Client: Which surface of the target does this nanobody cover?

Consultant: A mostly helical, acid-rich patch with some hydrophobic side chains, on a YueH-like protein from Salinicoccus. All structures and binding outcomes here are computed, not measured.

Client: These are the sequences, each numbered sequentially rather than by an antibody scheme.

Target: MQQTKIDIGGATAPAYIYDNDKETYIISIPYINFSLELSQALPREDAEDEIIAHLFHMMDEDECAEIAGTLMDAADKQ

Starting binder: EVQLQASGGGFVQPGGSLRLSCAASGATSNTVLMGWFRQAPGKEREFVSAILISGEEKHYYADSVKGRFTISRDNSKNTVYLQMNSLRAEDTATYYCAWVLRIGTSVYKSYWGQGTQVTVSS

Predicted starting complex, target first:
Amino acid sequence: MQQTKIDIGGATAPAYIYDNDKETYIISIPYINFSLELSQALPREDAEDEIIAHLFHMMDEDECAEIAGTLMDAADKQ
Amino acid sequence: EVQLQASGGGFVQPGGSLRLSCAASGATSNTVLMGWFRQAPGKEREFVSAILISGEEKHYYADSVKGRFTISRDNSKNTVYLQMNSLRAEDTATYYCAWVLRIGTSVYKSYWGQGTQVTVSS
């Protein structure tokens, strides 16, 4: 399990990326009550797009893109 | 540049139906997401529904509208629709469509329509 830090509205929050049996990632950002399961078979751009689709309701596209990139950087380290 | 025209709003009684349309013009070939949001006076904008079209198409709905609203699209017309059934007073809002395009590596741009008013009242 990887932990990383993301910026939400100018504040730093922890995010957790769990490798579920080399098949999916389970991503959690507790401060905003966010949880998402992604297939590891997705190309990175598609994974980022899916993360953005789940974040876009609460923040602008620049914030969404930055968070998605940070999460996938952490996922790729595993 | 993308321009969005939302239409289909109106006045309807509780239990009624409306179909919203959002037509896009301009360069939309890199579209990732098309969605609907709404805002009632004095409230924050809230998510209603979206289509993710990057990769395998997926549809998302806010819990408050699941089972009542259906999002769809027509690629030949560059248009996204929101079919709203079983309307309730709490659905009264200005409805905005949004399109999100990928314009670079991890770089996105959103475009928003001017909104269409939906009023549900007896």

Each mutant edits the best binder so far, the reference. Would Met34Thr be predicted to bind less well than the starting reference?

Consultant: No, about as well. Neither methionine nor threonine at this CDR1 position keeps steady contact with the target, which may explain the indifference. The reference stays.

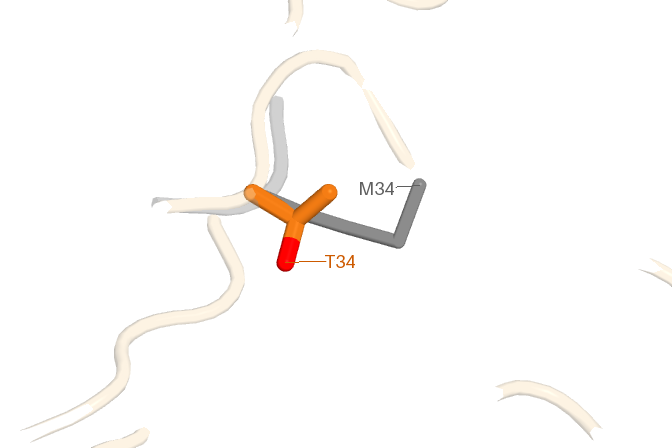
Met34Thr, with no target residue near enough to draw; close-ups show old side chains gray, new ones orange and target residues blue. Only one of the repeated predictions is pictured each time, with dashes for its possible hydrogen bonds; some don't hold up in repeat predictions, and the text doesn't count them.

Client: True or false: Ser54Leu/Lys58Thr/Lys109Arg weakens predicted binding.

Consultant: True, greatly, and no reliable pose emerges. In the reference's CDR2, Ser54 hydrogen-bonds to target Asp46 and Asp49, and Lys58 salt-bridges target Glu50. Leucine lacks the hydroxyl and threonine the charge. The CDR3 edit at 109 alters only a marginal contact, but blame cannot be divided.

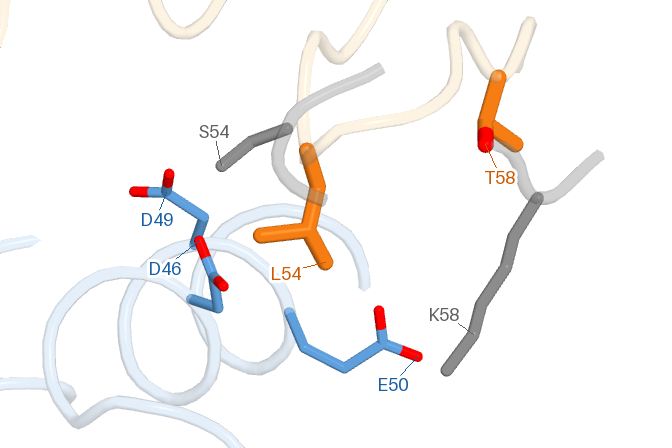
Ser54Leu/Lys58Thr beside target Asp46, Asp49 and Glu50.

Client: Does Val32Asp/Ser106Arg/Ser110Glu lose predicted affinity?

Consultant: Yes, a great deal, and its placement is uncertain. Binder Val32 rests against target Asp49, while CDR3's Ser106 and Ser110 hydrogen-bond to target Glu48 and Glu61. Two of the edits put acids beside acids, so repulsion is plausible.

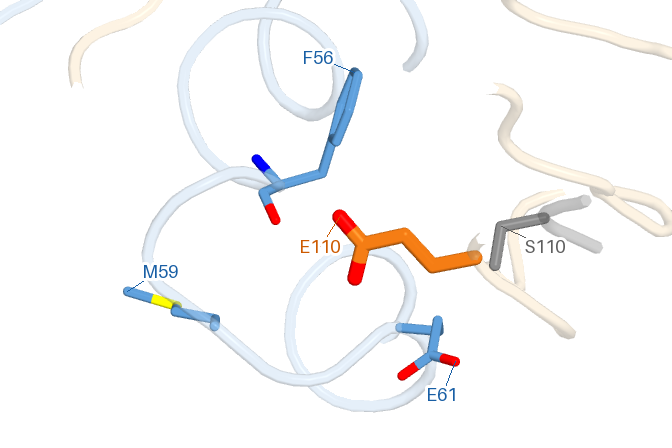
Ser110Glu beside target Phe56, Met59 and Glu61.

Client: Does Val32Pro/Met34Thr/Lys58Thr improve predicted binding?

Consultant: No, it binds worse, with no dependable pose. Met34Thr is neutral alone, which points toward proline changing the contact with target Asp49, or threonine removing the salt bridge to target Glu50. This mutant cannot separate them.

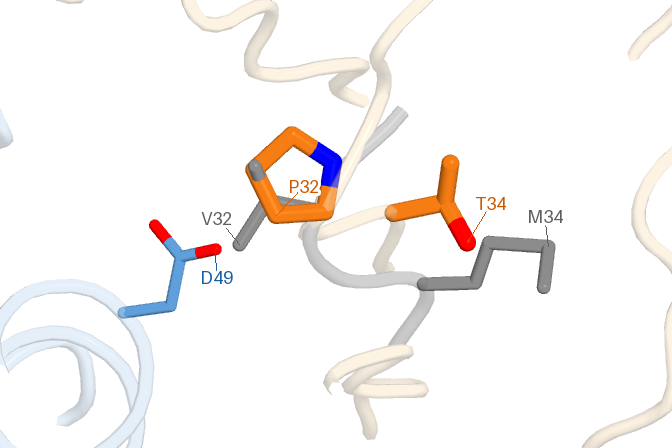
Val32Pro/Met34Thr with target Asp49.

Client: After Lys58Tyr/Arg102Phe/Ser106Met, is binding expected to be more or less avid?

Consultant: Much less avid, it seems, and the pose is unresolved. CDR3's Arg102 normally salt-bridges target Glu45 and Asp49. Losing its charge, along with binder Lys58's charge and Ser106's hydroxyl, probably leaves several target acids without partners.

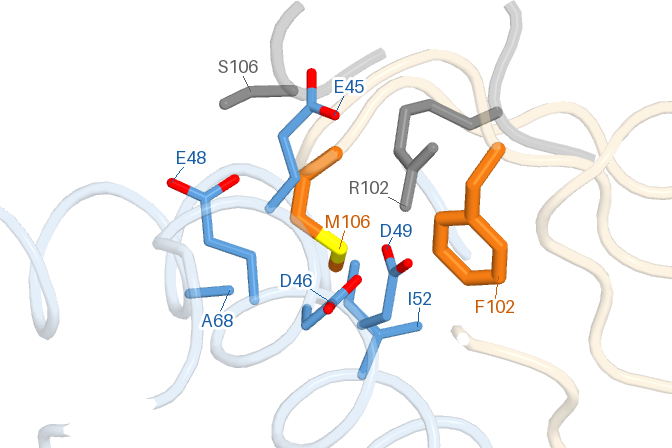
Ser106Met/Arg102Phe, overlaid on the reference pose, near target Glu45, Glu48 and Asp49.

Client: How does Gly55Gln affect recognition of the target?

Consultant: Predicted recognition suffers. This CDR2 glycine only grazes target Asp46, whereas glutamine hydrogen-bonds to it. But neighbouring binder Ser54 loses its bonds to target Asp46 and Asp49 and its packing on the latter, apparently a poor trade.

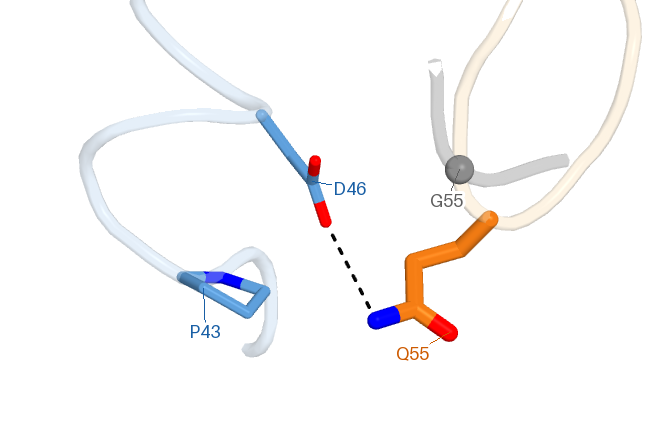
Gly55Gln beside target Pro43 and Asp46.

Client: Would Gly55Leu/Val100Asp/Tyr108Ala be predicted to bind less well than the reference?

Consultant: Yes, far less well, with no trustworthy pose. In CDR3, Val100 lies against target Phe56, and Tyr108 hydrogen-bonds to target Asp49 while touching Ile52, Glu61 and Ala65. A charge against an aromatic ring, a deleted tyrosine ring and a bulkier CDR2 could each hurt.

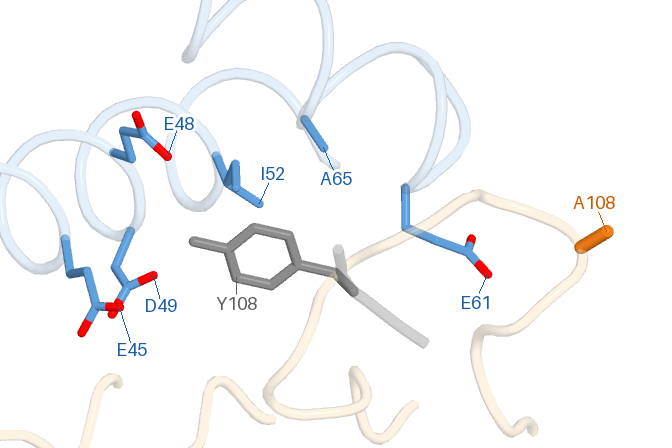
Tyr108Ala, overlaid on the reference pose, near target Asp49, Ile52, Glu61 and Ala65.

Client: True or false: with Ser54Arg/Lys58Arg/Ser106Glu, predicted binding falls below the reference's.

Consultant: True, far below, and the pose is unclear. Arginines might seem suited to an acidic patch, but one could crowd the spot where binder Ser54 meets target Asp46 and Asp49. The new glutamate may also repel target Glu48.

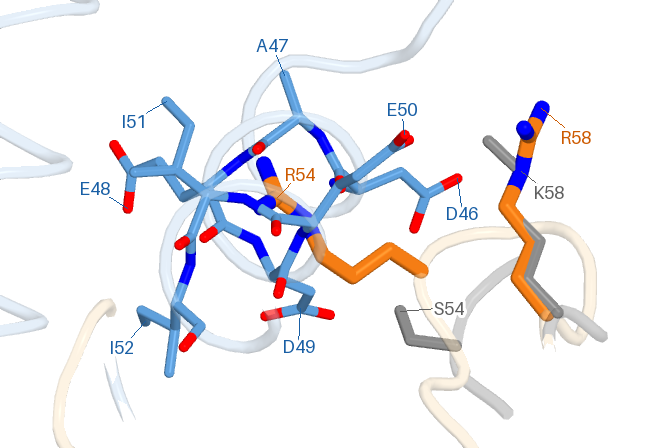
Ser54Arg/Lys58Arg, overlaid on the reference pose, near target Asp46, Asp49 and Glu50.

Client: Does Val32Tyr/Lys109Asn/Ser110Leu lose predicted affinity?

Consultant: Yes, heavily, without a credible pose. Tyrosine may be too large against target Asp49, leucine cannot supply binder Ser110's side-chain bond to target Glu61, and asparagine removes a positive charge near that same acid.

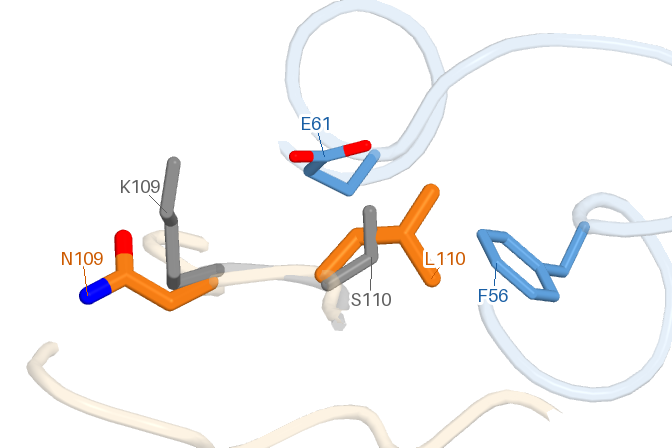
Ser110Leu/Lys109Asn, overlaid on the reference pose, near target Phe56 and Glu61.

Client: Does Tyr108Arg improve predicted binding?

Consultant: No, it binds worse and cannot be placed reliably. Arginine could in principle pair with target Asp49, but it probably substitutes poorly for a flat ring against target Ile52 and Ala65.

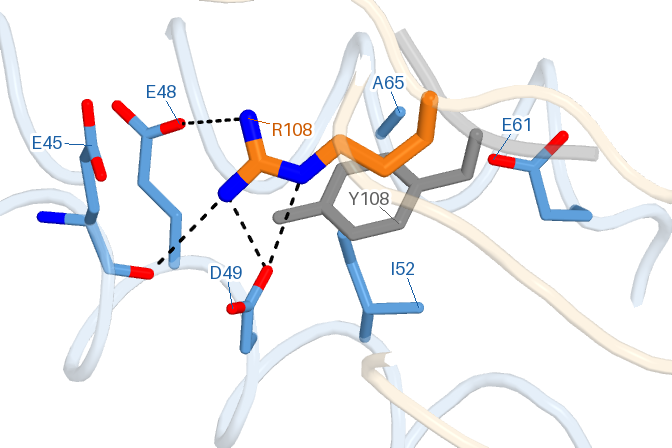
Tyr108Arg near target Asp49, Ile52, Glu61 and Ala65.

Client: After Lys58His/Tyr108Lys/Lys109Asn, is binding expected to be more or less avid?

Consultant: Far less avid, apparently, with no settled pose. The binder again trades its tyrosine ring for a flexible cation, and histidine, shorter and mostly neutral, is unlikely to preserve the salt bridge to target Glu50.

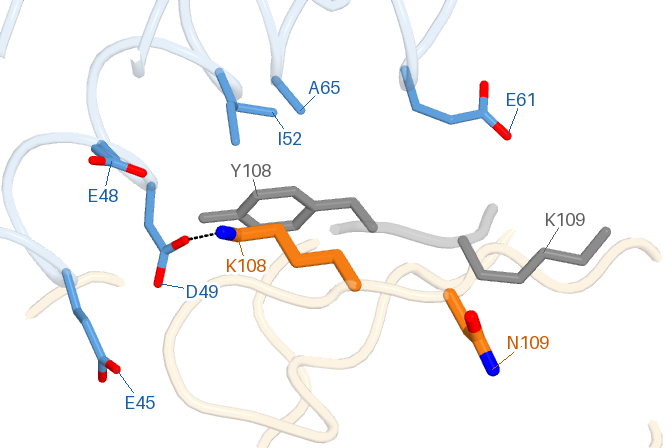
Tyr108Lys/Lys109Asn near target Asp49, Ile52 and Glu61.

Client: What does Val32Pro alone do to recognition?

Consultant: Predicted recognition improves, making this the new reference. Like valine, proline sits against target Asp49. Elsewhere, binder Tyr60 gains packing on target Ala53, and binder Ser110 on target Glu61. Proline may stiffen CDR1 in a useful shape. This also makes Lys58Thr the likelier culprit in Val32Pro/Met34Thr/Lys58Thr.

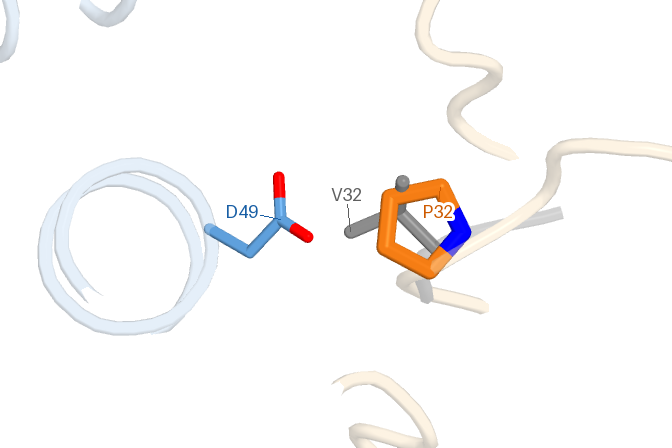
Val32Pro beside target Asp49.

Client: Would Gly55Thr be predicted to bind less well than this reference?

Consultant: Yes, much less well. Threonine hydrogen-bonds to target Asp46, but binder Ser54 loses hold of target Asp49, and framework Phe37 leaves target His57. As with glutamine, a side chain here seems to unsettle the neighbouring serine.

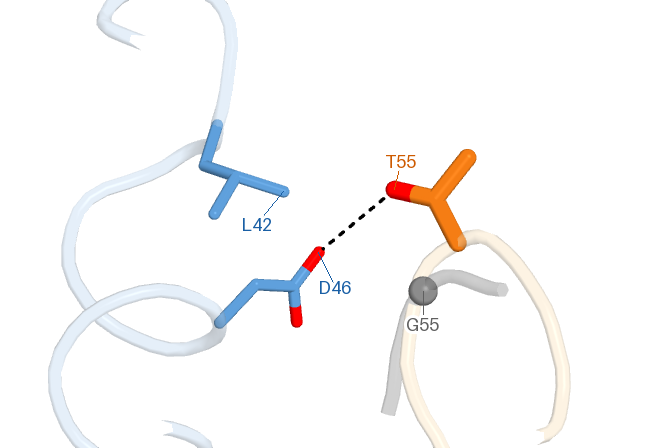
Gly55Thr beside target Leu42 and Asp46.

Client: True or false: Ser110Ile weakens predicted binding.

Consultant: True, sharply. Isoleucine still touches target Glu61, but loses serine's hydrogen bonds to it, including the backbone one, and the contact with target Phe56. Binder Phe47 and Ala50 now meet that ring, while binder Trp112 leaves it and Phe37 leaves target His57. The branched side chain seems to shift the whole fit.

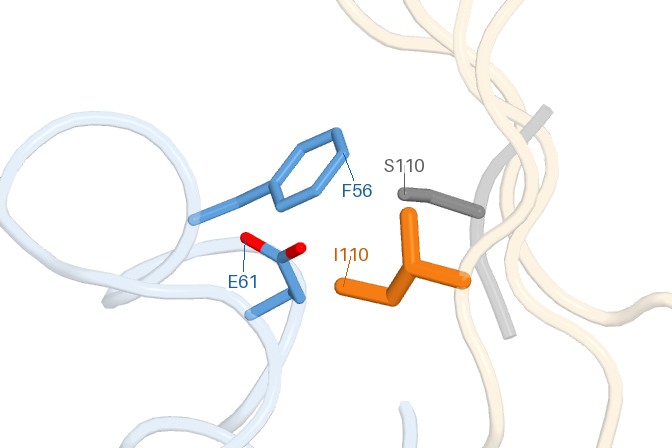
Ser110Ile beside target Phe56 and Glu61.

Client: Does Tyr108Phe lose predicted affinity?

Consultant: Yes, a large amount, and the pose becomes uncertain. Only the hydroxyl is removed, suggesting that its hydrogen bond to target Asp49 matters greatly. Taken with Tyr108Arg, this position appears to need both ring and hydroxyl.

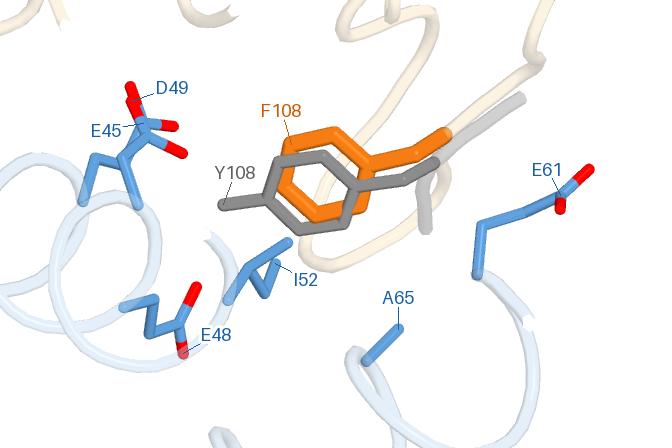
Tyr108Phe near target Asp49, Ile52 and Ala65.

Client: Does Glu56Gly/Val100Leu/Val107Ser improve predicted binding?

Consultant: Yes, binding goes up, and all three edits enter the reference alongside Val32Pro. The longer leucine keeps target Phe56 and also reaches Glu61. Binder Ser54 gains packing on target Asp46, while binder Tyr108 and Ser110 lose theirs on target Asp49 and Glu61, respectively. Binder positions 56 and 107 make no steady contact before or after, though dropping an acid could ease repulsion. No single edit can take the credit.

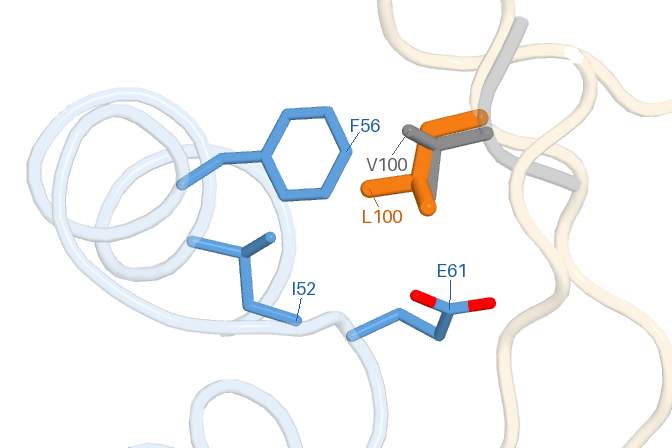
Val100Leu beside target Ile52, Phe56 and Glu61.

Client: After Gly55Ala/Lys58Thr/Ile103Pro, is binding expected to be more or less avid?

Consultant: Much less avid, it seems, with no convincing pose. The binder adds a side chain near target Leu42 and Asp46 and gives up the charge facing target Glu50. CDR3's Ile103 has no steady contact, but proline could bend the loop beside binder Arg102.

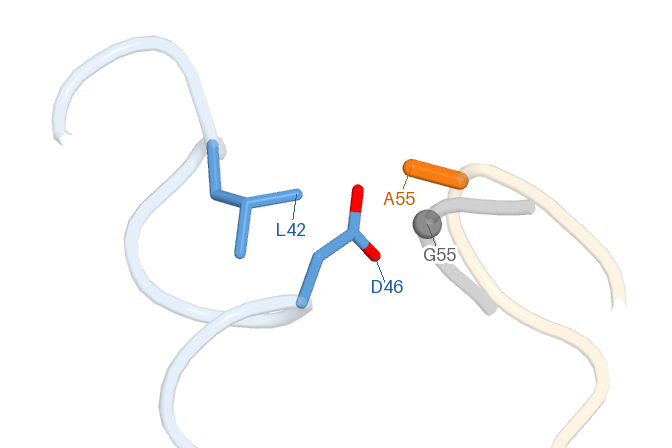
Gly55Ala beside target Leu42 and Asp46.

Client: How does Leu100His/Tyr108Gly/Ser110Pro affect recognition?

Consultant: Predicted recognition suffers badly, and placement is unreliable. Histidine puts a polar ring against target Phe56, glycine removes the side chain bonding to target Asp49, and proline has neither a hydroxyl nor a backbone NH to offer target Glu61. All may contribute.

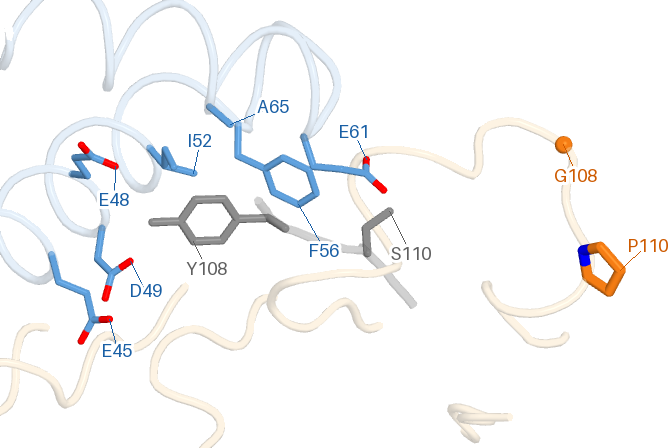
Tyr108Gly/Ser110Pro, overlaid on the reference pose, near target Asp49, Phe56 and Glu61.

Client: Would Leu100Pro be predicted to bind less well than the reference?

Consultant: Yes, far less well, with no secure pose. Proline probably cannot match leucine's reach to target Phe56 and Glu61, and it may distort the base of CDR3.

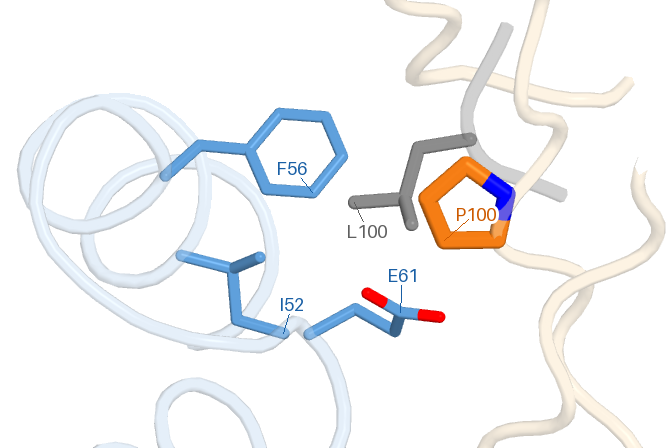
Leu100Pro near target Ile52, Phe56 and Glu61.

Client: Which design comes out best overall?

Consultant: The one carrying Val32Pro/Glu56Gly/Val100Leu/Val107Ser. It is predicted to bind far better than the start, although confidence in its modelled interface is only moderate.

Its sequence is: EVQLQASGGGFVQPGGSLRLSCAASGATSNTPLMGWFRQAPGKEREFVSAILISGGEKHYYADSVKGRFTISRDNSKNTVYLQMNSLRAEDTATYYCAWLLRIGTSSYKSYWGQGTQVTVSS

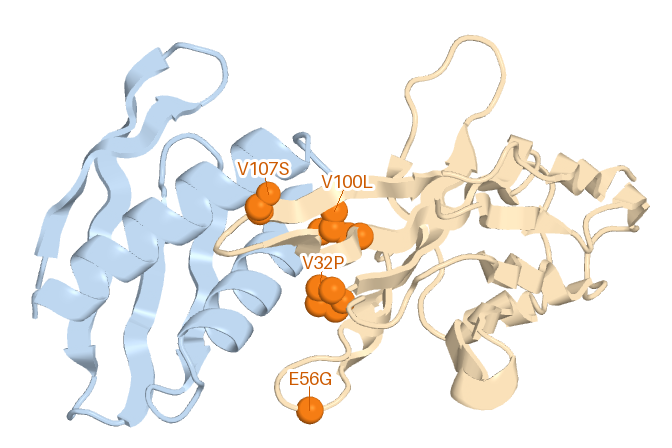
The final complex, with the target pale blue, the binder pale orange and side chains changed from the start as orange spheres.

Client: So what does this target want from a binder?

Consultant: The predictions favor well-placed partners for its acids. Binder Arg102 and Lys58 supply positive charge to target Glu45, Asp49 and Glu50. The small hydroxyls of binder Ser54, Ser106 and Ser110 suit target Asp49, Glu48 and Glu61, respectively. Among these, only Ser110 is edited alone, so the others rest on contacts and combined edits. Binder Tyr108 appears to need its hydroxyl for target Asp49 and its ring for Ile52 and Ala65.

Around target Phe56, His57 and His54, the modelled interface uses hydrophobic and aromatic side chains: binder Leu33, Leu100 and Trp112, Phe37 and Phe47, and Tyr60. Proline is favored at binder position 32, and glycine at 55.

The predictions argue against acids facing acids, bulk replacing the contact serines, proline at binder position 100, and any new hydrogen bond that costs a neighbour its own.